Tuning a nanobody against a Halanaerobium glutaredoxin

The target was a glutaredoxin from Halanaerobium, possibly one domain of the full protein: MSLIGKIKNMINQKKIIYSSEVCSDCQLAEKFFKNNKIDIEIKHIENQENRKELKKRHGKVLVPTIILGNDKFIGFEQNKDMIKKKLNL

The starting binder was a 123-residue nanobody: QVQLVETGGGLVQAGGSLRLSCAASGSVFSISYMGWFRQAPGKEREFVATINWRSGSTYYADSVKGRFTISRDNGKNMVYLQMHSLKPEDTAIYYCAAILNGFTVFAEDYDYWGQGTQVTVSS

In silico complex, binder last:
């Protein structure tokens, strides 16, 4: 596997949720990932560094922002079917 | 394209009540959250309350929790802020705001804004 291929493979496996303890849609998303045993990195925006990272990389501090490989979903419930499809669920 | 128009502001004695209204028009089916912000003279615009357009779930700033209630009427595309036990520190211009995706309490991330309505609470 080439260096470019290894980088693409790591990106395709990346799973991150930017989340908040006070956001009901965020909590539903976290519960969904836990119940389906999805290994996803949870970054709560109550942490200032996570908030700055989200703003820098994605332009706005919107939660939940769900990163699944090359795909980005803003909002969980409105994207649930597409998220399930991406995760082969 | 969403347009927001606030009404219901005015002068009220401390301890009194007011109900603010926000009429939404245009592409209202695209709204994810509606909320209220306020700005006192010389201060930054601060979050007051938000309501999930689809579910009705609400979230409040600590300073207004238990005194203010945000609600919506789906049939009329209206959002309300019922304010009770008003204090002089609630004096501000109140803004209705809408966001199309996600949840935030940060004013800079809301997409659409009304022109604001003045609330003045006298002691």
């Amino acid at each position: 596997m080439s260096l470019i291929g290894k980088i693409k493979n790591m990106i395709n496996q990346k799973k991150i949720i930017y989340s908040s303890e006070v956001c009901s849609d965020c909590q539903l998303a976290e519960k969904f990932f836990k119940n389906n045993k999805i290994d996803i990195e949870i970054k709560h925006i109550e942490n200032q560094e996570n908030r700055k990272e989200l703003k820098k990389r994605h332009g706005k501090v919107l939660v939940p922002t769900i990163i699944l490989g090359n795909d980005k979903f803003i909002g969980f419930e409105q994207n649930k079917d597409m998220i399930k499809k991406k995760l082969n669920l | 394209q969403v347009q927001l128009v606030e009404t219901g502001g005015g002068l009220v004695q401390a301890g009194g009540s007011l109900r603010l209204s926000c009429a939404a028009s245009g592409s209202v089916f695209s709204i994810s959250y509606m909320g209220w912000f306020r700005q006192a003279p010389g201060k930054e615009r601060e979050f007051v309350a938000t309501i999930n357009w689809r579910s009705g779930s609400t979230y409040y700033a600590d300073s207004v929790k238990g005194r203010f209630t945000i609600s919506r009427d789906n049939g009329k595309n209206m959002v309300y802020l019922q304010m009770h036990s008003l204090k002089p520190e609630d004096t501000a211009i109140y803004y209705c705001a809408a966001i199309l995706n996600g949840f935030t309490v940060f004013a800079e991330d809301y997409d659409y804004w009304g022109q604001g309505t003045q609330v003045t609470v006298s002691s």

Residues are numbered sequentially along each chain, with no antibody numbering scheme. Every structure and every change in binding you will meet here was computed, and none was measured.

The site consisted mostly of target loops, flanked by helices and a strand. The binder's CDR3 lay along the target's K60 to V63 stretch, where F103 paired backbone to backbone with V63, while T104 and D109 hydrogen bonded to the backbone of V61. The binder's I99 and F106 added nonpolar contacts, and its E108 and D111 formed salt bridges with the target's K55 and K60. Off to the sides, the binder's N101 met the target's I74 and Q78, and Y59 in CDR2 rested on the target's V22. This design was the first lead, and each round was compared with the current lead.

The first variant carried S32->Y/S57->T, and it was predicted to bind neither more strongly nor more weakly. In CDR1, S32 had only grazed the target's Q78, whereas tyrosine lay against it and hydrogen bonded to D25. In CDR2, threonine made fuller contact with the target's S24. The added contacts brought no net benefit, and neither substitution was kept.

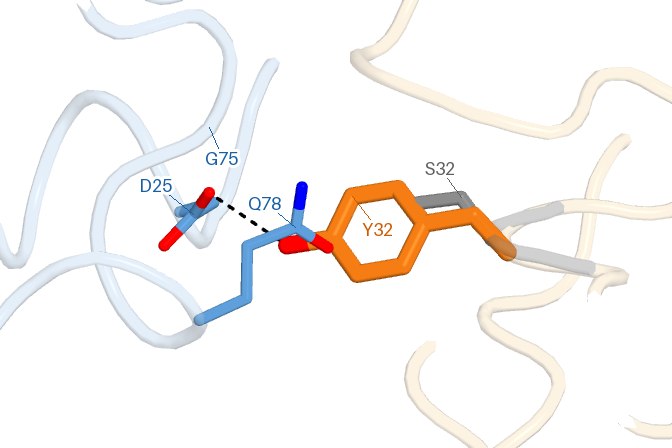
S32->Y beside the target's D25, G75 and Q78, with the old side chain in gray, the new one in orange and target residues in blue. Here and below, any dashes link polar atoms that lie close in one sampled model; the description keeps to bonds found in a majority of the models.

Next came D109->E in CDR3, and the computed call was better. Aspartate had touched the target's K60 and hydrogen bonded to the backbone of V61. Glutamate kept both interactions, settled against V61 and formed a salt bridge with K55. Its extra methylene probably gave the charge the reach it needed. This became the current lead.

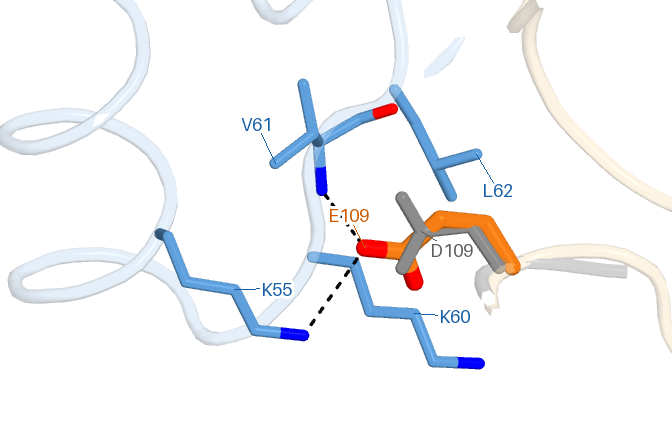
D109->E with the target's K55, K60, V61 and L62.

For S57->Y, modelled binding was steady. The ring lay against the target's S24, which serine had only brushed, but covering that small polar residue apparently offered little. The lead kept its serine.

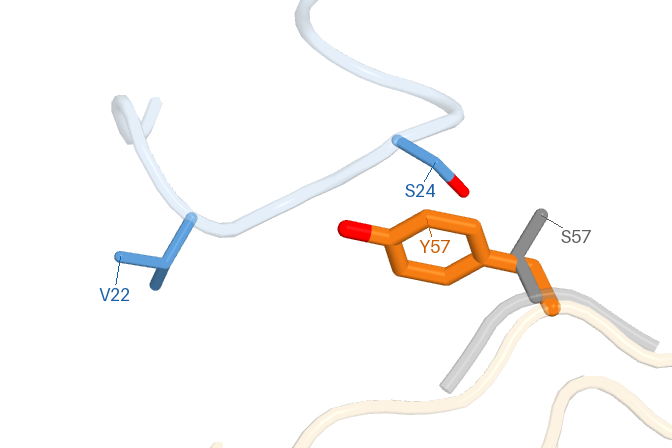
S57->Y near the target's V22 and S24.

With F103->E/F106->W, predicted affinity fell sharply. The binder's F103 had sat against the target's V22, C23 and V63, and F106 against R51 and V61. The variant could not be placed reliably on the target. A charge in a nonpolar patch is usually costly, and tryptophan may have been too bulky, but their effects could not be separated. The pair was dropped.

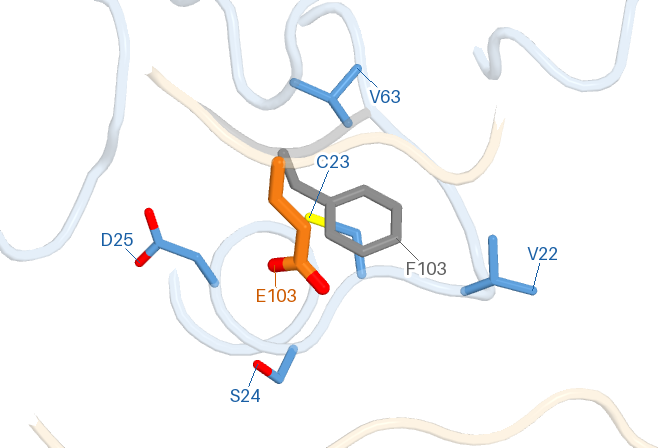
F103->E among the target's V22, C23, S24, D25 and V63.

My read on Y59->R was a large loss in expected affinity. Tyrosine had rested on the target's V22, and with arginine no convincing bound arrangement emerged. A flexible, charged chain was presumably a poor replacement for that ring against a valine. Y59 stayed.

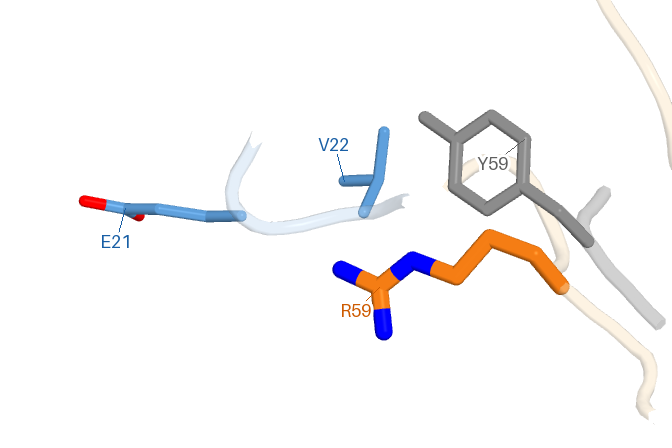
Y59->R beside the target's E21 and V22.

The E109->Q variant was modelled as a far weaker binder, with no dependable position on the target. Glutamine has nearly the shape of glutamate but lacks the charge that had paired with the target's K55, close to K60. That suggested length alone was not enough between these lysines, and E109 was retained.

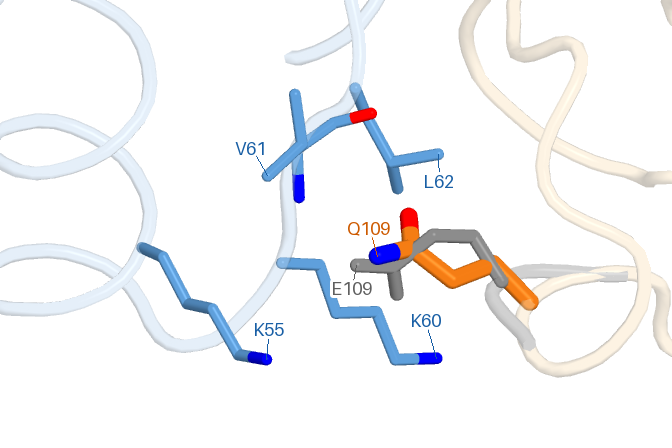
E109->Q with the target's K55, K60, V61 and L62.

On S57->R, the computed verdict was much worse. Serine had made only glancing contact with the target's S24, yet arginine left the whole docking uncertain. Tyrosine had fitted here, so size alone seemed an unlikely cause. The positive charge may have been unwelcome, though the contacts did not show why. The lead was unchanged.

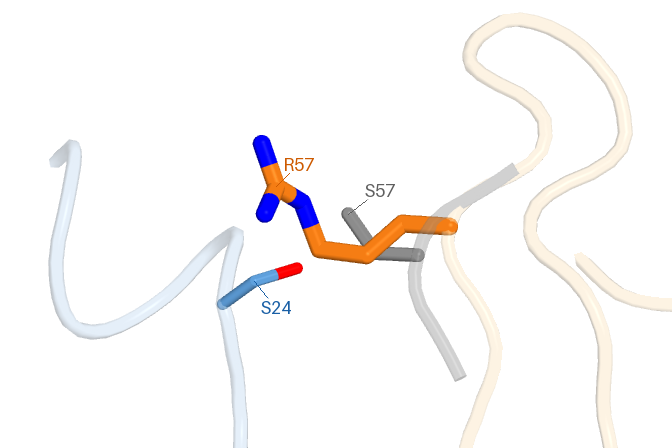
S57->R next to the target's S24.

For N101->Q in CDR3, predicted binding was much higher. Asparagine had touched the target's I74 and hydrogen bonded to Q78. Glutamine stayed against I74 and gave up the hydrogen bond. The longer chain may have sat more comfortably, but the contacts did not explain so large a gain. This variant became the current lead.

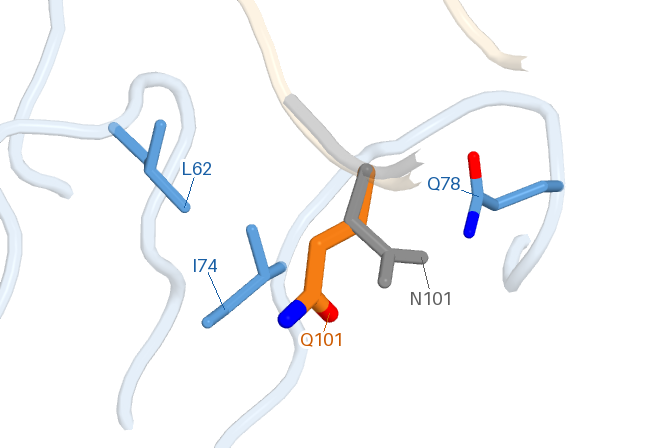
N101->Q with the target's L62, I74 and Q78.

After R54->F in CDR2, computed affinity held. Neither side chain made lasting contact with the target. A hydrogen bond appeared nearby, between the binder's S57 and the target's S24, without a noticeable benefit. The substitution was not kept.

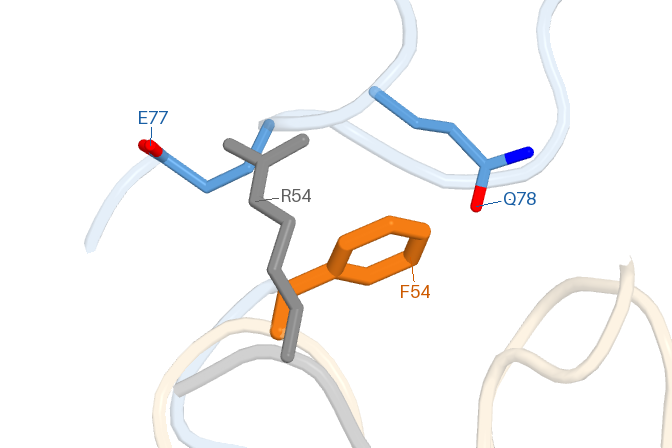
R54->F with the target's E77 and Q78.

I read F103->L as a major loss in predicted affinity. Phenylalanine had spanned the target's V22, C23 and V63, while the leucine variant found no trustworthy fit. Being hydrophobic was evidently insufficient, perhaps because a shorter, branched chain could not cover the patch as a flat ring did. F103 remained.

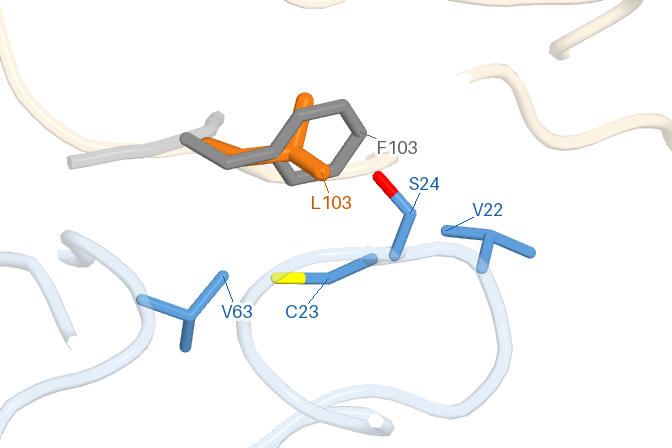
F103->L among the target's V22, C23, S24 and V63.

The S57->E/D111->R variant was the weaker binder in the model. Glutamate turned a faint contact with the target's S24 into a hydrogen bond. In CDR3, however, D111 had formed a salt bridge with the target's K60, and arginine held no steady contact. Reversing a charge beside a lysine was a plausible cause, although neither substitution was tested alone. Both were discarded.

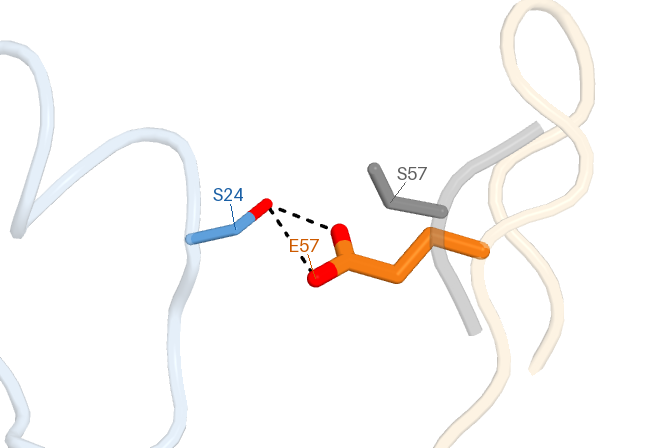
S57->E beside the target's S24.

For R54->S, the computed call was no difference. Serine, like arginine and phenylalanine, stayed clear of the target. With such different residues performing alike, position 54 seemed to contribute little, and the lead kept R54.

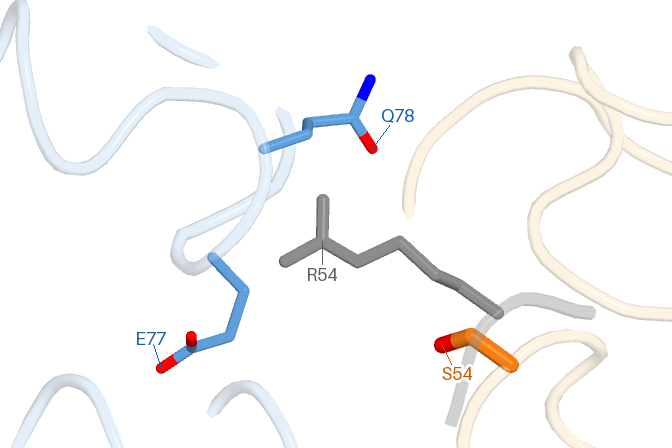
R54->S with the target's E77 and Q78.

With F103->M, expected binding was lower. Methionine preserved the backbone pairing with the target's V63 and still touched C23 and V63, but it lost V22. A flexible nonpolar chain could apparently imitate only part of the ring's coverage, and it was not adopted.

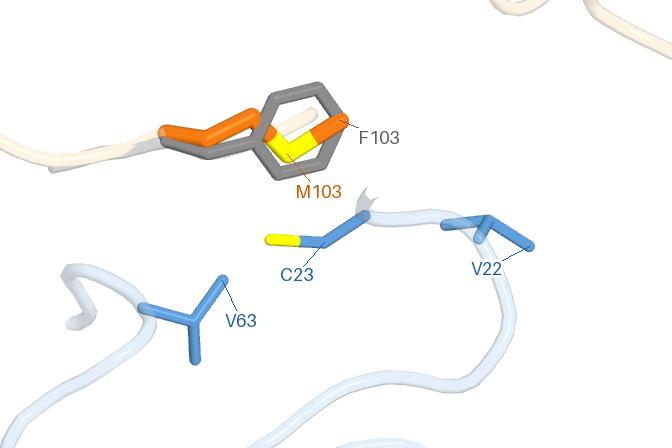
F103->M against the target's V22, C23 and V63.

As a result of F103->N, modelled affinity dropped steeply. The backbone hydrogen bonding to the target's V63 survived, but the close contacts with V22, C23 and V63 disappeared. This suggested that the backbone pairing needed a large nonpolar side chain alongside it. The lead again kept F103.

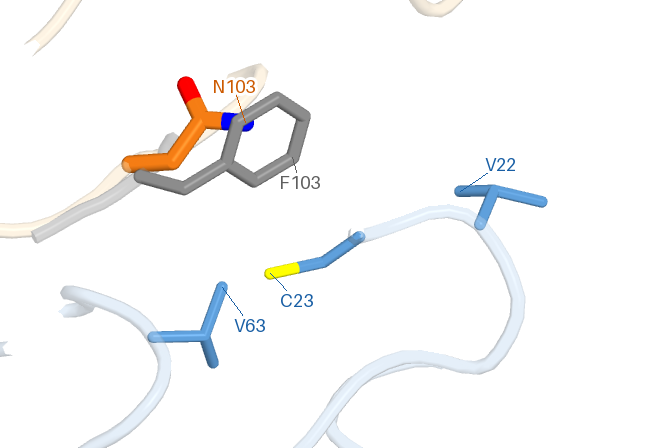
F103->N against the target's V22, C23 and V63.

My reading of S55->R/S57->Y, both in CDR2, was a gain in predicted affinity. S55 had made no stable contact, whereas arginine reached the target's E77 and formed a salt bridge. Tyrosine lay across the target's S24 and now L28 as well. S57->Y alone had been neutral in an earlier lead, which pointed toward arginine or cooperation between the two, but S55->R was never tested by itself. Both entered the current lead.

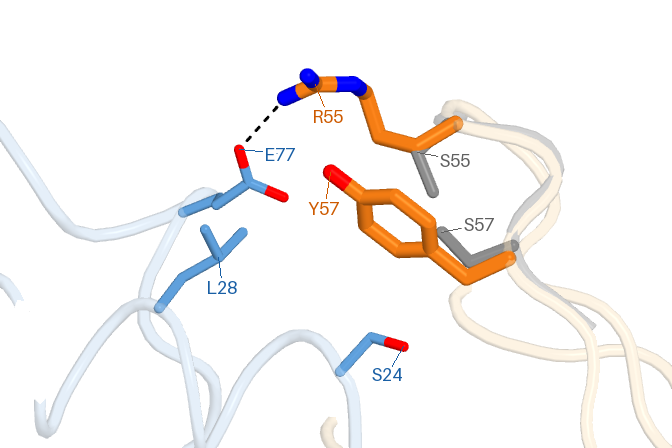
S55->R and S57->Y with the target's S24, L28 and E77.

The Y33->N variant, altered in CDR1, came out as the stronger binder by computation. Neither residue touched the target consistently, so the contacts offered no explanation. An indirect effect on the neighbouring loops was possible. It became the current lead.

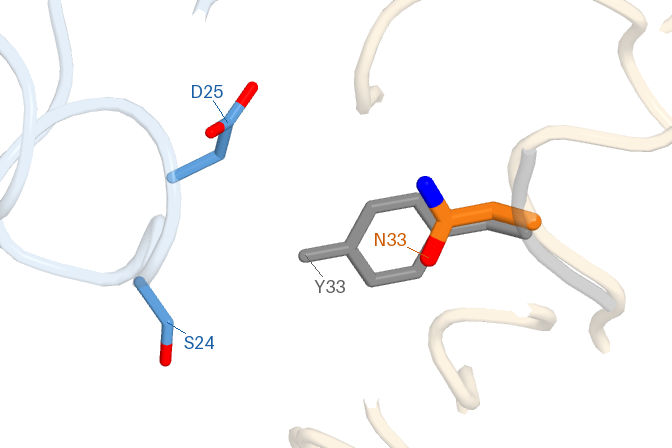
Y33->N near the target's S24 and D25.

On G102->L/F106->Y, the modelled verdict was far worse. The binder's G102 had skimmed the target's V63, I74 and G75, while leucine lay against L62. At 106, tyrosine kept the target's V61 but lost R51. The whole binder shifted: its N33 and N52 gained hydrogen bonds around the target's V22 and S24, while R55 lost E77 and Y57 lost S24. Leucine may have pried open a spot that only had room for glycine, though the tyrosine could have contributed too. Neither was carried forward.

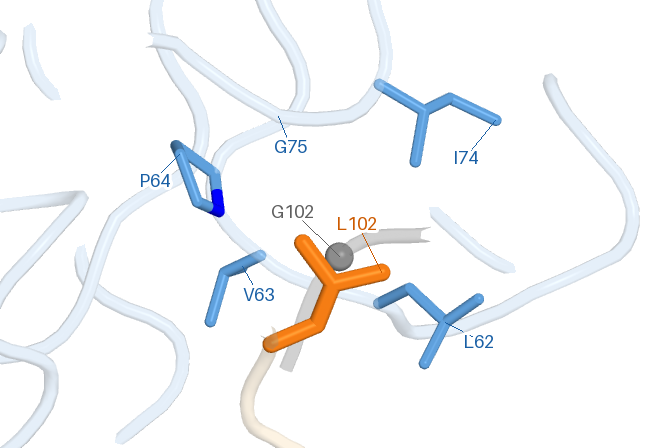
G102->L among the target's L62, V63, P64, I74 and G75.

For Y57->F, predicted binding stayed level. Phenylalanine covered the target's S24 and L28 as tyrosine had, so the hydroxyl appeared dispensable. The binder's R55 sat less snugly against the target's E77, at no evident cost. The lead kept Y57.

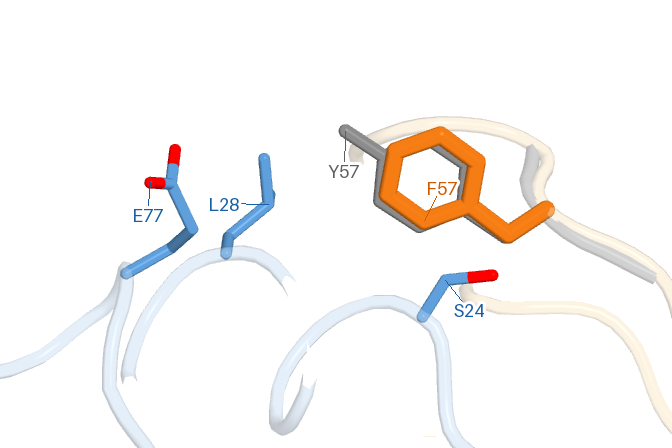
Y57->F with the target's S24, L28 and E77.

With Y59->W, computed affinity decreased greatly. The contact between tyrosine and the target's V22 gave way to a complex that could not be modelled with confidence. Since tryptophan is also aromatic, the position probably depended on tyrosine's particular size or hydroxyl. Y59 was retained.

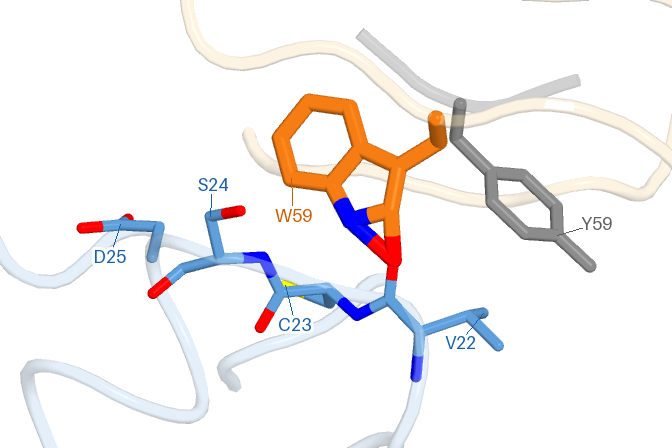
Y59->W near the target's V22, C23, S24 and D25.

The best design overall therefore carried Y33->N/S55->R/S57->Y/N101->Q/D109->E. It was predicted to bind far better than the starting nanobody, with a confidently modelled interface.

Its sequence was: QVQLVETGGGLVQAGGSLRLSCAASGSVFSISNMGWFRQAPGKEREFVATINWRRGYTYYADSVKGRFTISRDNGKNMVYLQMHSLKPEDTAIYYCAAILQGFTVFAEEYDYWGQGTQVTVSS

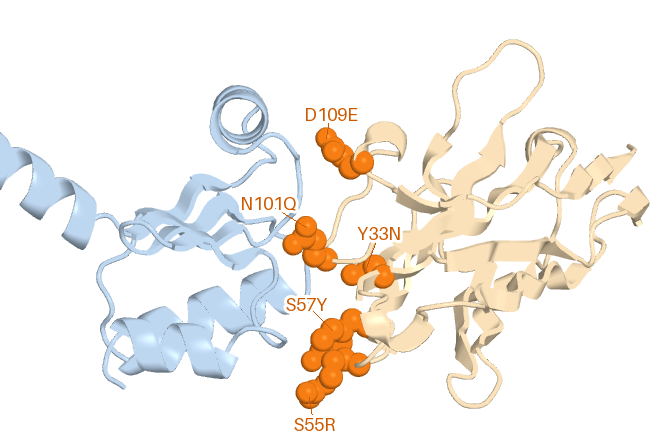
The final complex, with the target in pale blue, the binder in pale orange and the side chains that differ from the start as orange spheres.

So what did this target want? The predictions favored a CDR3 lying along the target's K60 to V63, held by hydrogen bonds from the binder's F103 and T104 to the target backbone. They favored phenylalanine at 103 to cover the target's V22, C23 and V63, and tyrosine at 59 against V22. At 109 they preferred glutamate, which had both the length and the charge to pair with the target's K55. Glutamine was favored at 101 beside the target's I74, and asparagine at 33, though the contacts explained neither preference.

At the edge of the site, the predictions favored the binder's R55 facing the target's E77, together with a ring at 57 over S24 and L28, where tyrosine and phenylalanine served equally. Position 54 accepted everything tried.

The predictions argued against smaller or polar residues at 103, arginine or tryptophan at 59, arginine at 57 and removing the charge at 109. They also suggested keeping the binder's G102, F106 and D111, with less certainty because those were changed only in pairs. An extra hydrogen bond was a poor guide on its own, since several variants gained one without any predicted improvement.